# Reading a minibinder's interface with an Enterobacter RNase A-like protein

The binder covers an exposed β-strand of its target, together with the neighbouring loops, a hydrophobic patch and part of a helix. That target is an RNase A-like domain-containing protein from Enterobacter, of which the sequence here may be a single domain.

Target sequence: MRTRLTNRPTLSGSSTFYNRHIAEDAISRALKFNASYIRNWAKTARSGSKLNIDFFAGKEIGFGIESATGPIIKSHKLRVVLELQFYNNKPYYVLTAFPVLR

Starting minibinder, 72 residues: NPRIYMVHFWVELSEDATPEEVREGMRNLKRIYRRAARLVPEDMVEDLKRRYREFMRALKRLLRRAIRRELQ

The binder's short strand, including His8 and Trp10, pairs with the backbone of target Gly13 and Ser15, while its first helix lies across target Phe63, Ile65 and the loop that follows them. All structures and outcomes here come from computation, so the verdicts reflect predicted interfaces and no measured affinity. Each mutant is compared with the parent, meaning the best design so far, and its replacements are carried forward only if it improves on that parent.

## 1. F9A

Phe9, on the binder's strand, rests against target Ser14. Trimming it to alanine is predicted to be damaging. Ala9 only grazes target Gly13 and Ser14, probably because a methyl group cannot fill the space the ring occupied.

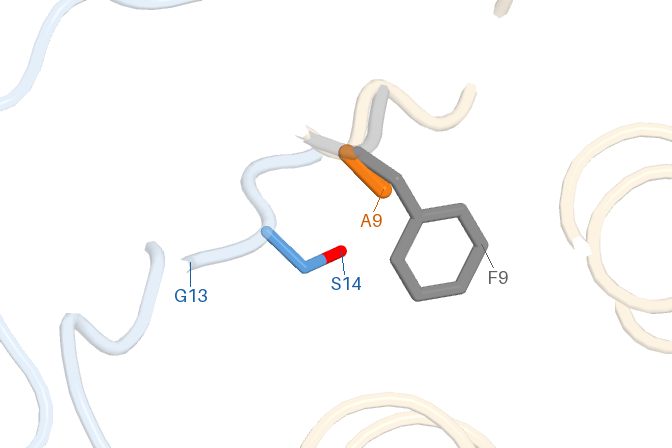
F9A beside target Gly13 and Ser14, with the old side chain gray, the new one orange and target residues blue. Only one of the repeated predictions is pictured each time, with dashes for its possible hydrogen bonds; the text follows the consensus of the predictions, so the two can differ.

## 2. W10Y

Next along the strand, Trp10 covers target Ser12 through Ser15 and reaches target Leu101. Tyrosine here is predicted to be damaging. It keeps the backbone pairing and adds a hydrogen bond to target Glu66, but gives up packing against target Ser14, Ser15 and Leu101. The polar bond apparently does not repay the loss of the broad indole surface.

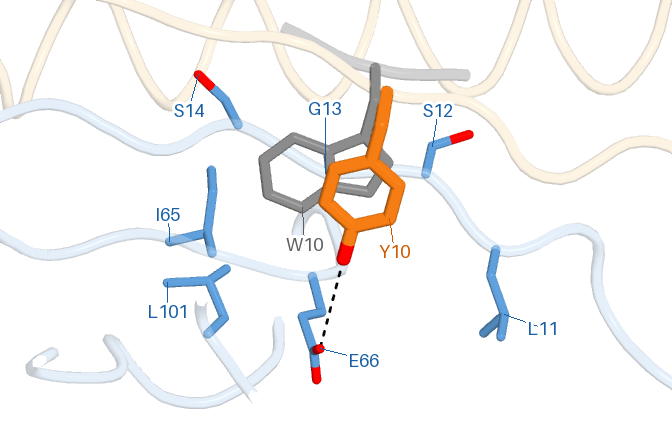
W10Y with target Ser12, Gly13, Ser14, Glu66 and Leu101.

## 3. A58P

Ala58 sits in the binder's second helix and has no lasting contact with the target. Proline is predicted to be tolerated, with no gain, so the parent stays. Pro58 is equally uninvolved in the interface. Proline usually strains a helix, however, and a neutral interface prediction says little about folding stability.

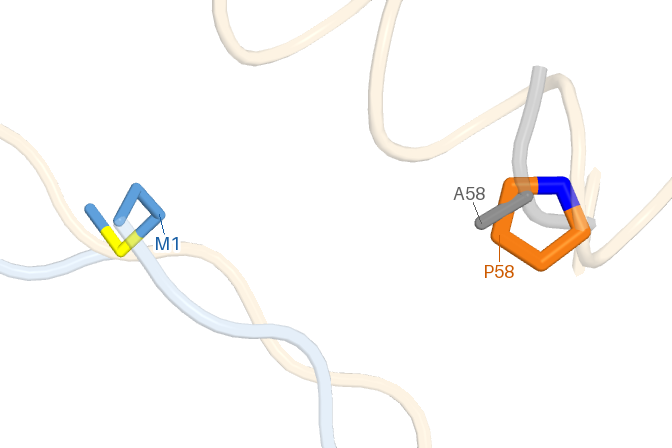
A58P shown with target Met1.

## 4. L13Q

Leu13, in the loop after the binder's strand, makes no consistent target contact. Its replacement by glutamine is predicted to be severely damaging. Gln13 brushes target Thr10, binder Asn28 gains a hydrogen bond to target Ser12, and binder Ile32 leaves target Ser14. These small changes do not explain so large an effect; perhaps leucine supports the binder's own hydrophobic packing.

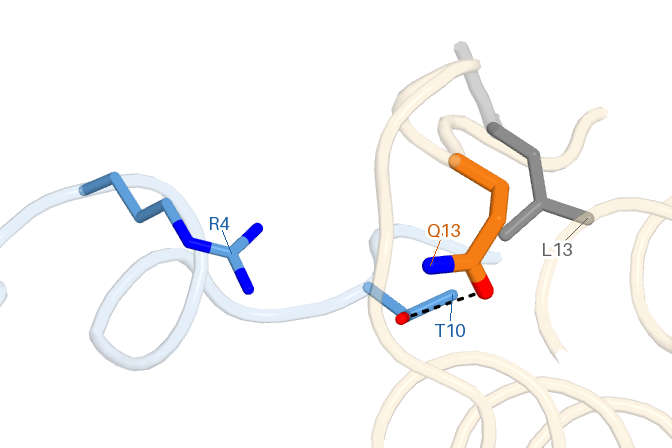
L13Q near target Arg4 and Thr10.

## 5. R35K

From the first helix, Arg35 lies against target Ile65 and Ala68 and hydrogen-bonds to the target backbone at Ser67, Ala68 and Gly70. Lysine, which preserves the charge, is predicted to be damaging. The bond to target Ser67 disappears, as does packing by binder Val40 and Met44. Arginine's branched guanidinium group probably spans this loop better than a single amine can.

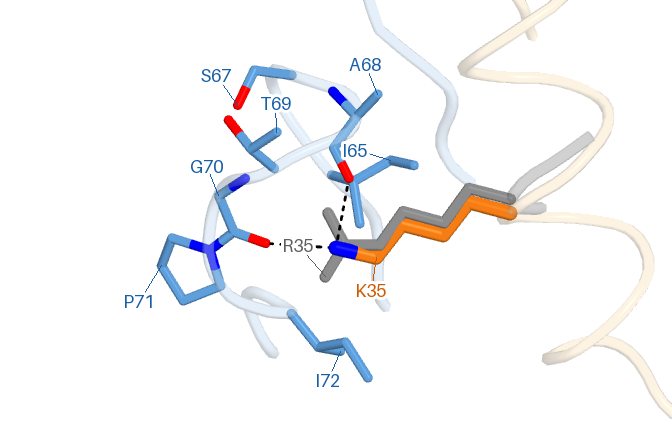
R35K against target Ile65 and the loop from Ser67 to Ile72.

## 6. M44L

Met44, in the loop between the binder's helices, contacts target Asn19. Leucine is predicted to be advantageous, and this mutant becomes the parent. Leu44 itself only skims target Thr16, Phe17 and Tyr18, but binder Ile4 now meets target Ile27 and binder Leu62 meets target Met1. The benefit may therefore be indirect, arising from how the whole binder settles.

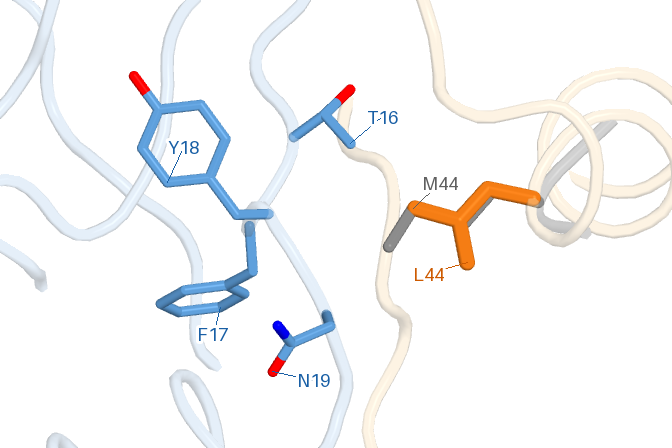
M44L with target Thr16, Phe17, Tyr18 and Asn19.

## 7. M6N

Just before the binder's strand, Met6 nestles among target Phe17, Asn19, Arg20 and Ala23. The asparagine mutant is predicted to be highly damaging. It keeps the backbone pairing with target Phe17 and gains a hydrogen bond to target Thr16, yet packs only against target Arg20. A short polar side chain seems unable to cover this partly hydrophobic surface.

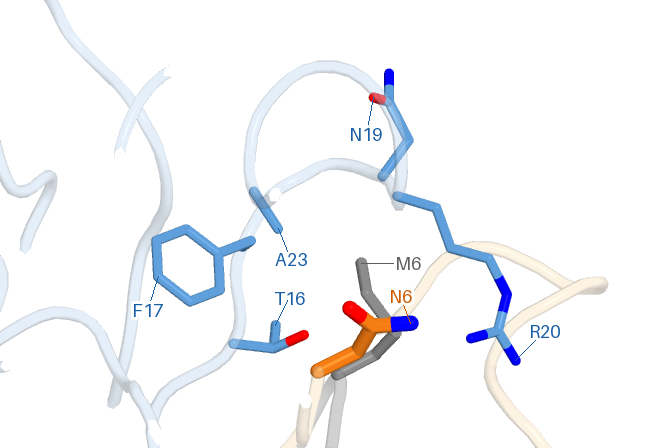
M6N among target Thr16, Phe17, Asn19, Arg20 and Ala23.

## 8. F9K/E12L/L13F/L39F

In the parent, Phe9 contacts target Ser14, Glu12 lies against target Arg2 and Leu11, Leu13 grazes target Arg2 and Thr10, and the first helix's Leu39 covers target Phe63 and Ile72. Replacing all four is predicted to be severely damaging. The mutant cannot be placed reliably on the target, so there are no new contacts to interpret, and no single replacement can be blamed.

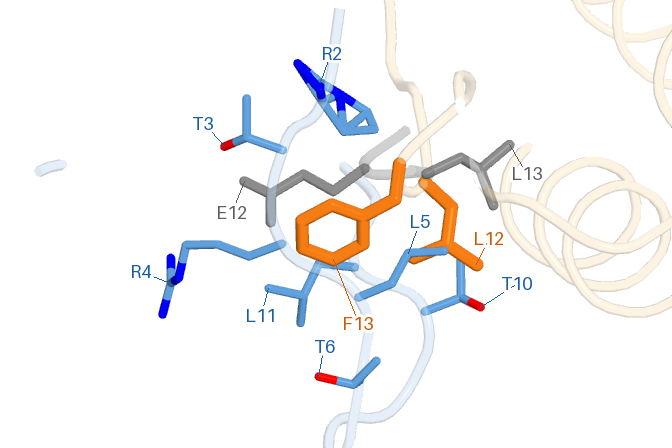
E12L and L13F, with the mutant laid onto the parent's pose, near target Arg2, Arg4, Thr10 and Leu11.

## 9. I4V

Ile4, near the binder's N-terminus, touches target Ile27. Shortening it to valine is predicted to be tolerated, leaving the parent unchanged. Val4 makes only glancing contacts with target Arg20, Ile27, Val94 and Ala97, which suggests that firm packing against target Ile27 is dispensable.

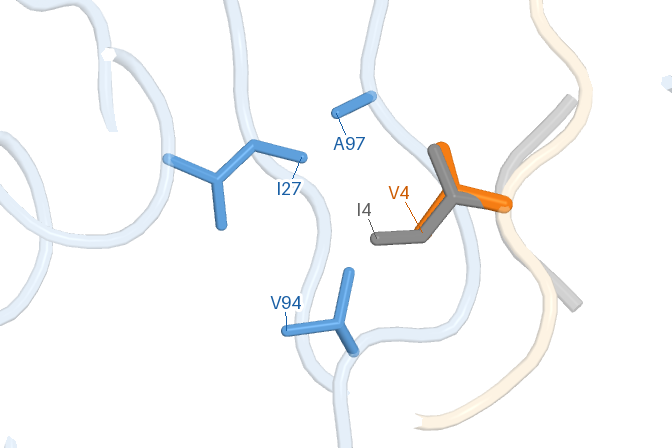
I4V with target Ile27, Val94 and Ala97.

## 10. M6Y

This mutant puts tyrosine where Met6 meets target Phe17, Asn19, Arg20 and Ala23. The replacement is predicted to be neutral and is not kept. Tyr6 loses the backbone pairing with target Phe17 but packs against target Phe17, Arg20, Ala23 and Ile27, and hydrogen-bonds to target Glu24. Read alongside M6N, this suggests that ample nonpolar surface matters more here than exact shape.

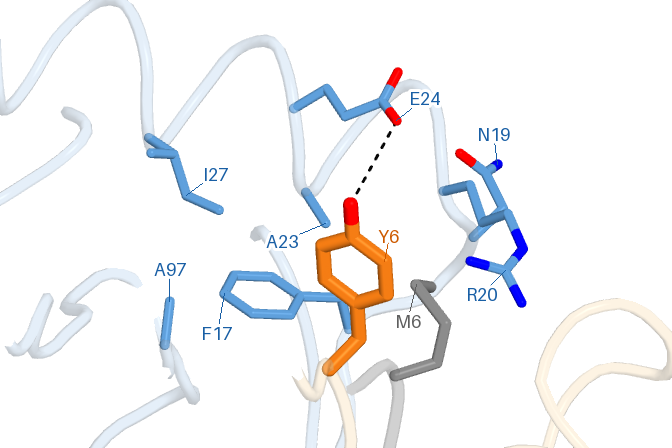
M6Y among target Phe17, Arg20, Ala23, Glu24 and Ile27.

## 11. P41S

Pro41, in the loop between the helices, lightly touches target Tyr18 and Phe63. Serine is predicted to be strongly damaging in this parent. Ser41 hydrogen-bonds to the backbone of target Tyr18 and meets target Asn19, and binder Tyr5 gains backbone bonds, while binder Met6 and Arg35 lose some packing. The contacts give no clear explanation; the loop may, in this setting, depend on proline's rigidity.

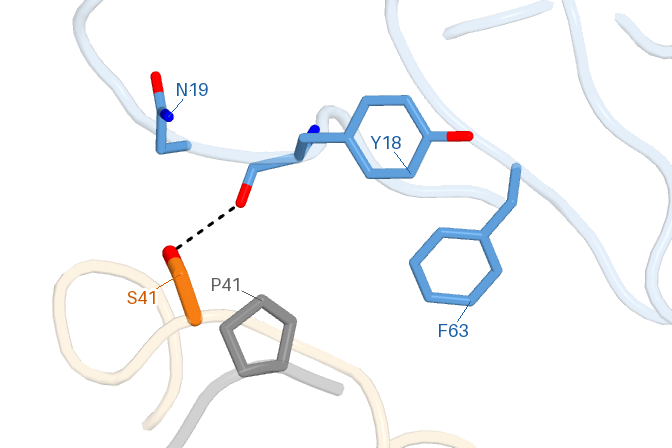
P41S beside target Tyr18, Asn19 and Phe63.

## 12. L48F

Leu48 belongs to the second helix and has no stable contact with the target. Enlarging it to phenylalanine is predicted to be damaging. The ring just reaches target Ser14, and the first helix gains contacts with target Ser12 and Ala68, but binder Ile32, Arg35 and Val40 all lose some packing. The extra bulk may displace neighbours that already fit well.

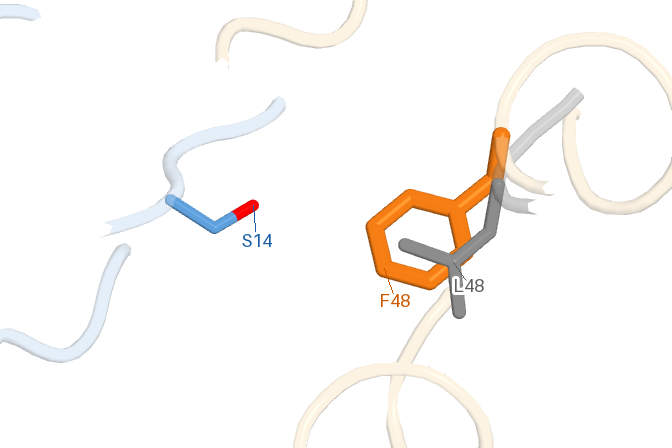
L48F shown with target Ser14.

## 13. F9S

Here serine replaces Phe9, whose ring lies on target Ser14. The change is predicted to be very damaging. Ser9 hydrogen-bonds to that same target serine, while binder Met6 loses its backbone pairing with target Phe17. As with alanine, the likely problem is missing bulk, for which a new hydrogen bond is a poor substitute.

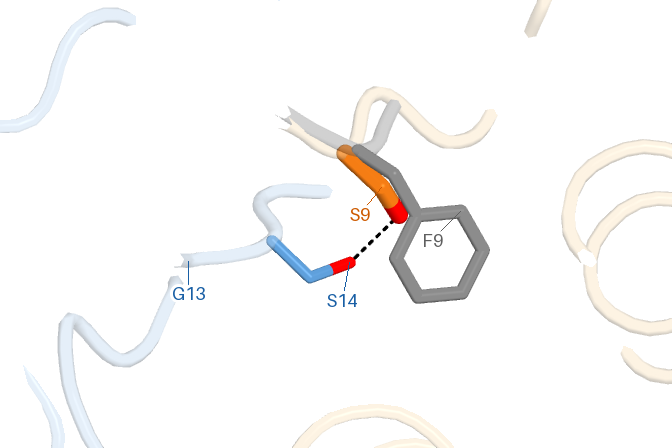
F9S next to target Gly13 and Ser14.

## 14. L13F

In the current parent, Leu13 makes faint contact with target Arg2 and Thr10. Phenylalanine is predicted to be tolerated, and the parent keeps leucine. Phe13 merely brushes target Arg4. The contrast with glutamine, although that was tried in an earlier parent, fits a position that needs hydrophobic character more than any particular target contact.

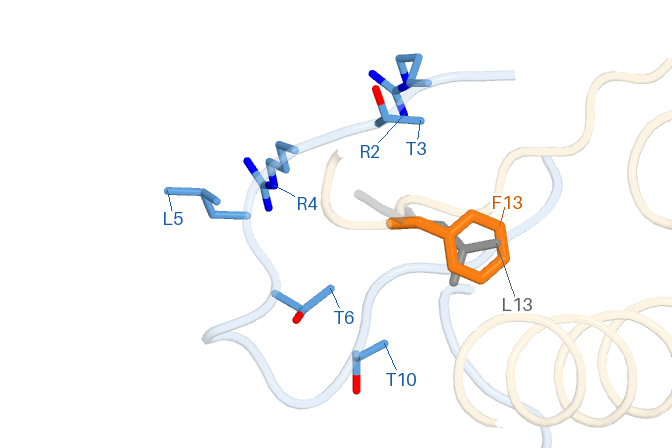
L13F near target Arg2, Arg4 and Thr10.

## 15. V7I/E12V/E21D/R35M

Val7 skims target Ser14 through Thr16, Glu12 contacts target Arg2 and Leu11, Glu21 in the first helix grazes target Thr10, and Arg35 grips the target loop around Ala68. Together, the replacements are predicted to be severely damaging.

The binder shifts position. Ile7 and Asp21 remain marginal, Val12 loses target Arg2, and Met35 lies on target Phe63 and Ile72 with none of arginine's hydrogen bonds. Given R35K, that loss is a plausible contributor, though this mutant does not isolate it.

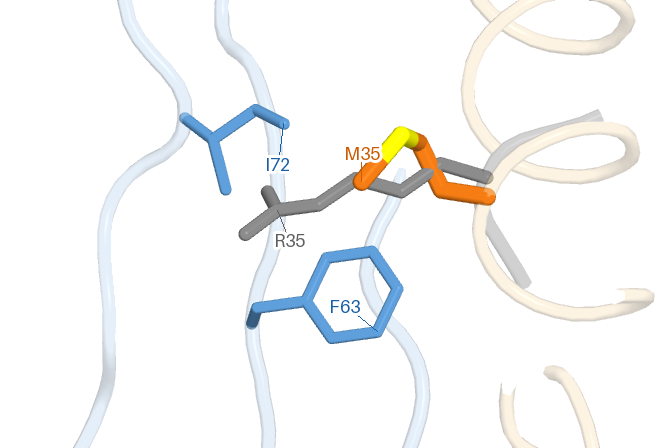
R35M, with the old binder laid onto the new pose, beside target Phe63 and Ile72.

## 16. V7N

Val7, at the entrance to the binder's strand, only lightly touches target Ser14, Ser15 and Thr16. Asparagine is predicted to be advantageous and joins Leu44 in the new parent. Asn7 hydrogen-bonds to target Thr16, although binder His8 loses a bond to target Ser14. An amide probably suits this row of hydroxyl groups better than a loosely packed valine does.

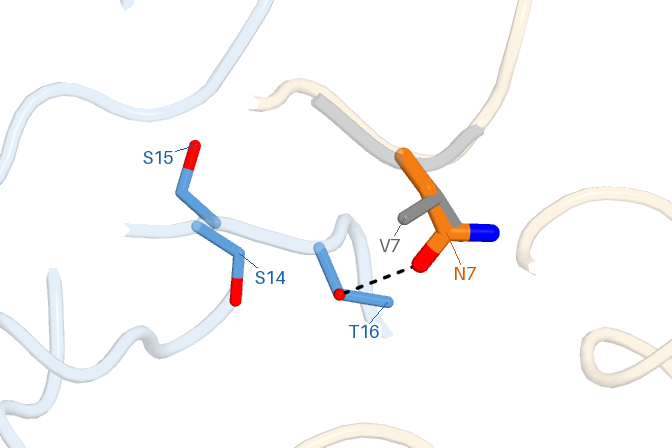
V7N along target Ser14, Ser15 and Thr16.

## 17. H8Y

The strand residue His8 pairs with the backbone of target Ser15 and leans on target Phe98. Tyrosine is predicted to make little difference and is not adopted. Both interactions persist, so either ring appears able to serve.

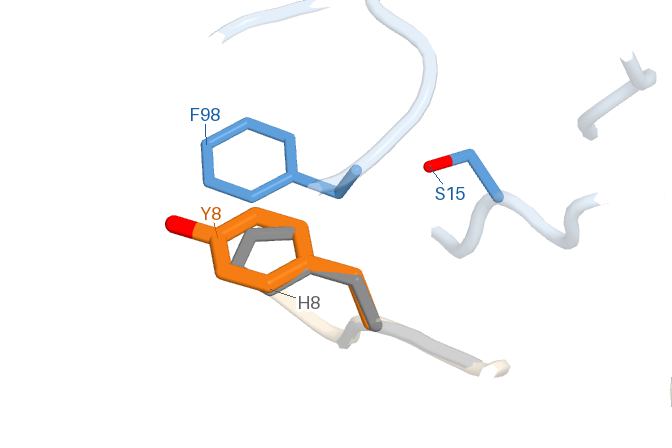
H8Y with target Ser15 and Phe98.

## 18. N1Q/P2E/E21Q/L44N

Binder Asn1, Pro2 and Glu21 have no persistent target contacts in this parent, while Leu44 skims target Thr16 through Tyr18. The combination is predicted to be damaging. Gln1 and Gln21 barely reach the target, Glu2 meets target Val94, and Asn44 hydrogen-bonds to target Thr16, but binder Met6 loses target Ala23. Reduced hydrophobic packing may outweigh the new bonds, though the individual effects cannot be separated.

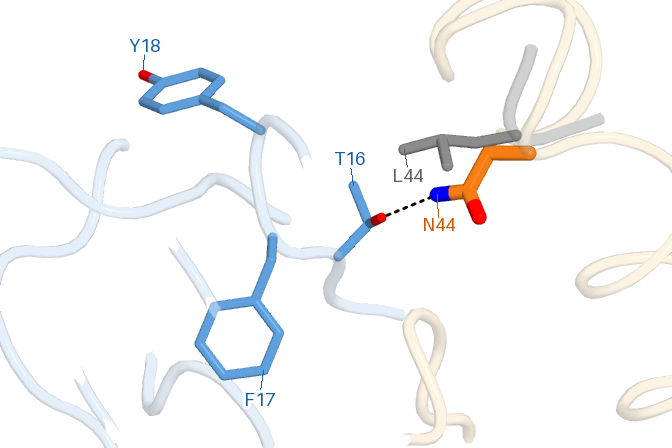
L44N beside target Thr16, Phe17 and Tyr18.

## 19. N28E/A36M/P41S/E54Q

On the first helix, Asn28 grazes target Ser12, and Ala36 just reaches target Ser14 and Ile65. Pro41 brushes target Tyr18, while Glu54, on the second helix, has no regular contact. This set is predicted to be advantageous, and all four replacements are kept.

The binder shifts, with Met36 spanning target Ser14, Ser15, Thr16, Phe63 and Ile65. Glu28 hydrogen-bonds to the backbone of target Ala68, Ser41 meets target Asn19, and Gln54 stays uninvolved. Binder Tyr5 gains backbone pairing with target Leu95 as binder Met6 loses its pairing with target Phe17.

Methionine plausibly fills space that alanine left empty, but no mutant tests it alone. P41S was strongly damaging by itself in an earlier parent, so its cost is presumably either outweighed or altered by the new surroundings.

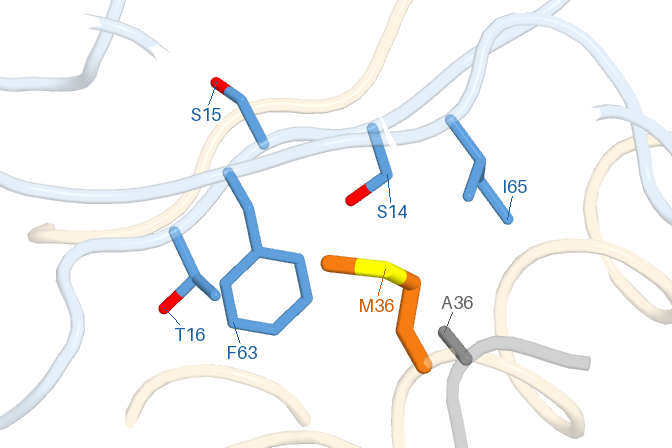
A36M among target Ser14, Ser15, Thr16, Phe63 and Ile65.

## What this target wants from a binder

The best design overall is mutant 19, which carries V7N/N28E/A36M/P41S/M44L/E54Q. Its interface is modelled with confidence and is predicted to be far better than that of the starting design.

Final sequence: NPRIYMNHFWVELSEDATPEEVREGMRELKRIYRRMARLVSEDLVEDLKRRYRQFMRALKRLLRRAIRRELQ

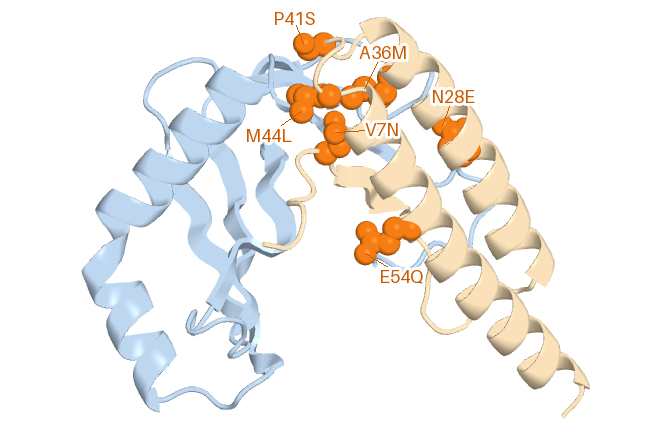
The whole final complex, with the target pale blue, the binder pale orange and the side chains that differ from the start as orange spheres.

The predictions favor a binder strand that pairs with the backbone of target Gly13 and Ser15, supported by large side chains. On the binder, that means phenylalanine at position 9, tryptophan at 10, a ring such as histidine or tyrosine at 8, and methionine or tyrosine at 6. Position 7 favors asparagine, which can hydrogen-bond to target Thr16.

Along the binder's first helix, the predictions favor arginine at 35 to engage the backbone of the target's Ala68 loop. Binder Ile32, Met36 and Leu39 cover the hydrophobic patch of target Phe63, Ile65 and Ile72 in the best design, though their separate contributions are untested. In the binder's loops, leucine is favored at 44 and a hydrophobic residue at 13.

The predictions argue against small side chains at binder positions 6 and 9, glutamine at 13, giving up Trp10 or Arg35, extra bulk at 48, and P41S on its own. Above all, they discourage trading broad packing for an isolated hydrogen bond, and they suggest looking for gains where a side chain sits close to the target but makes little contact with it.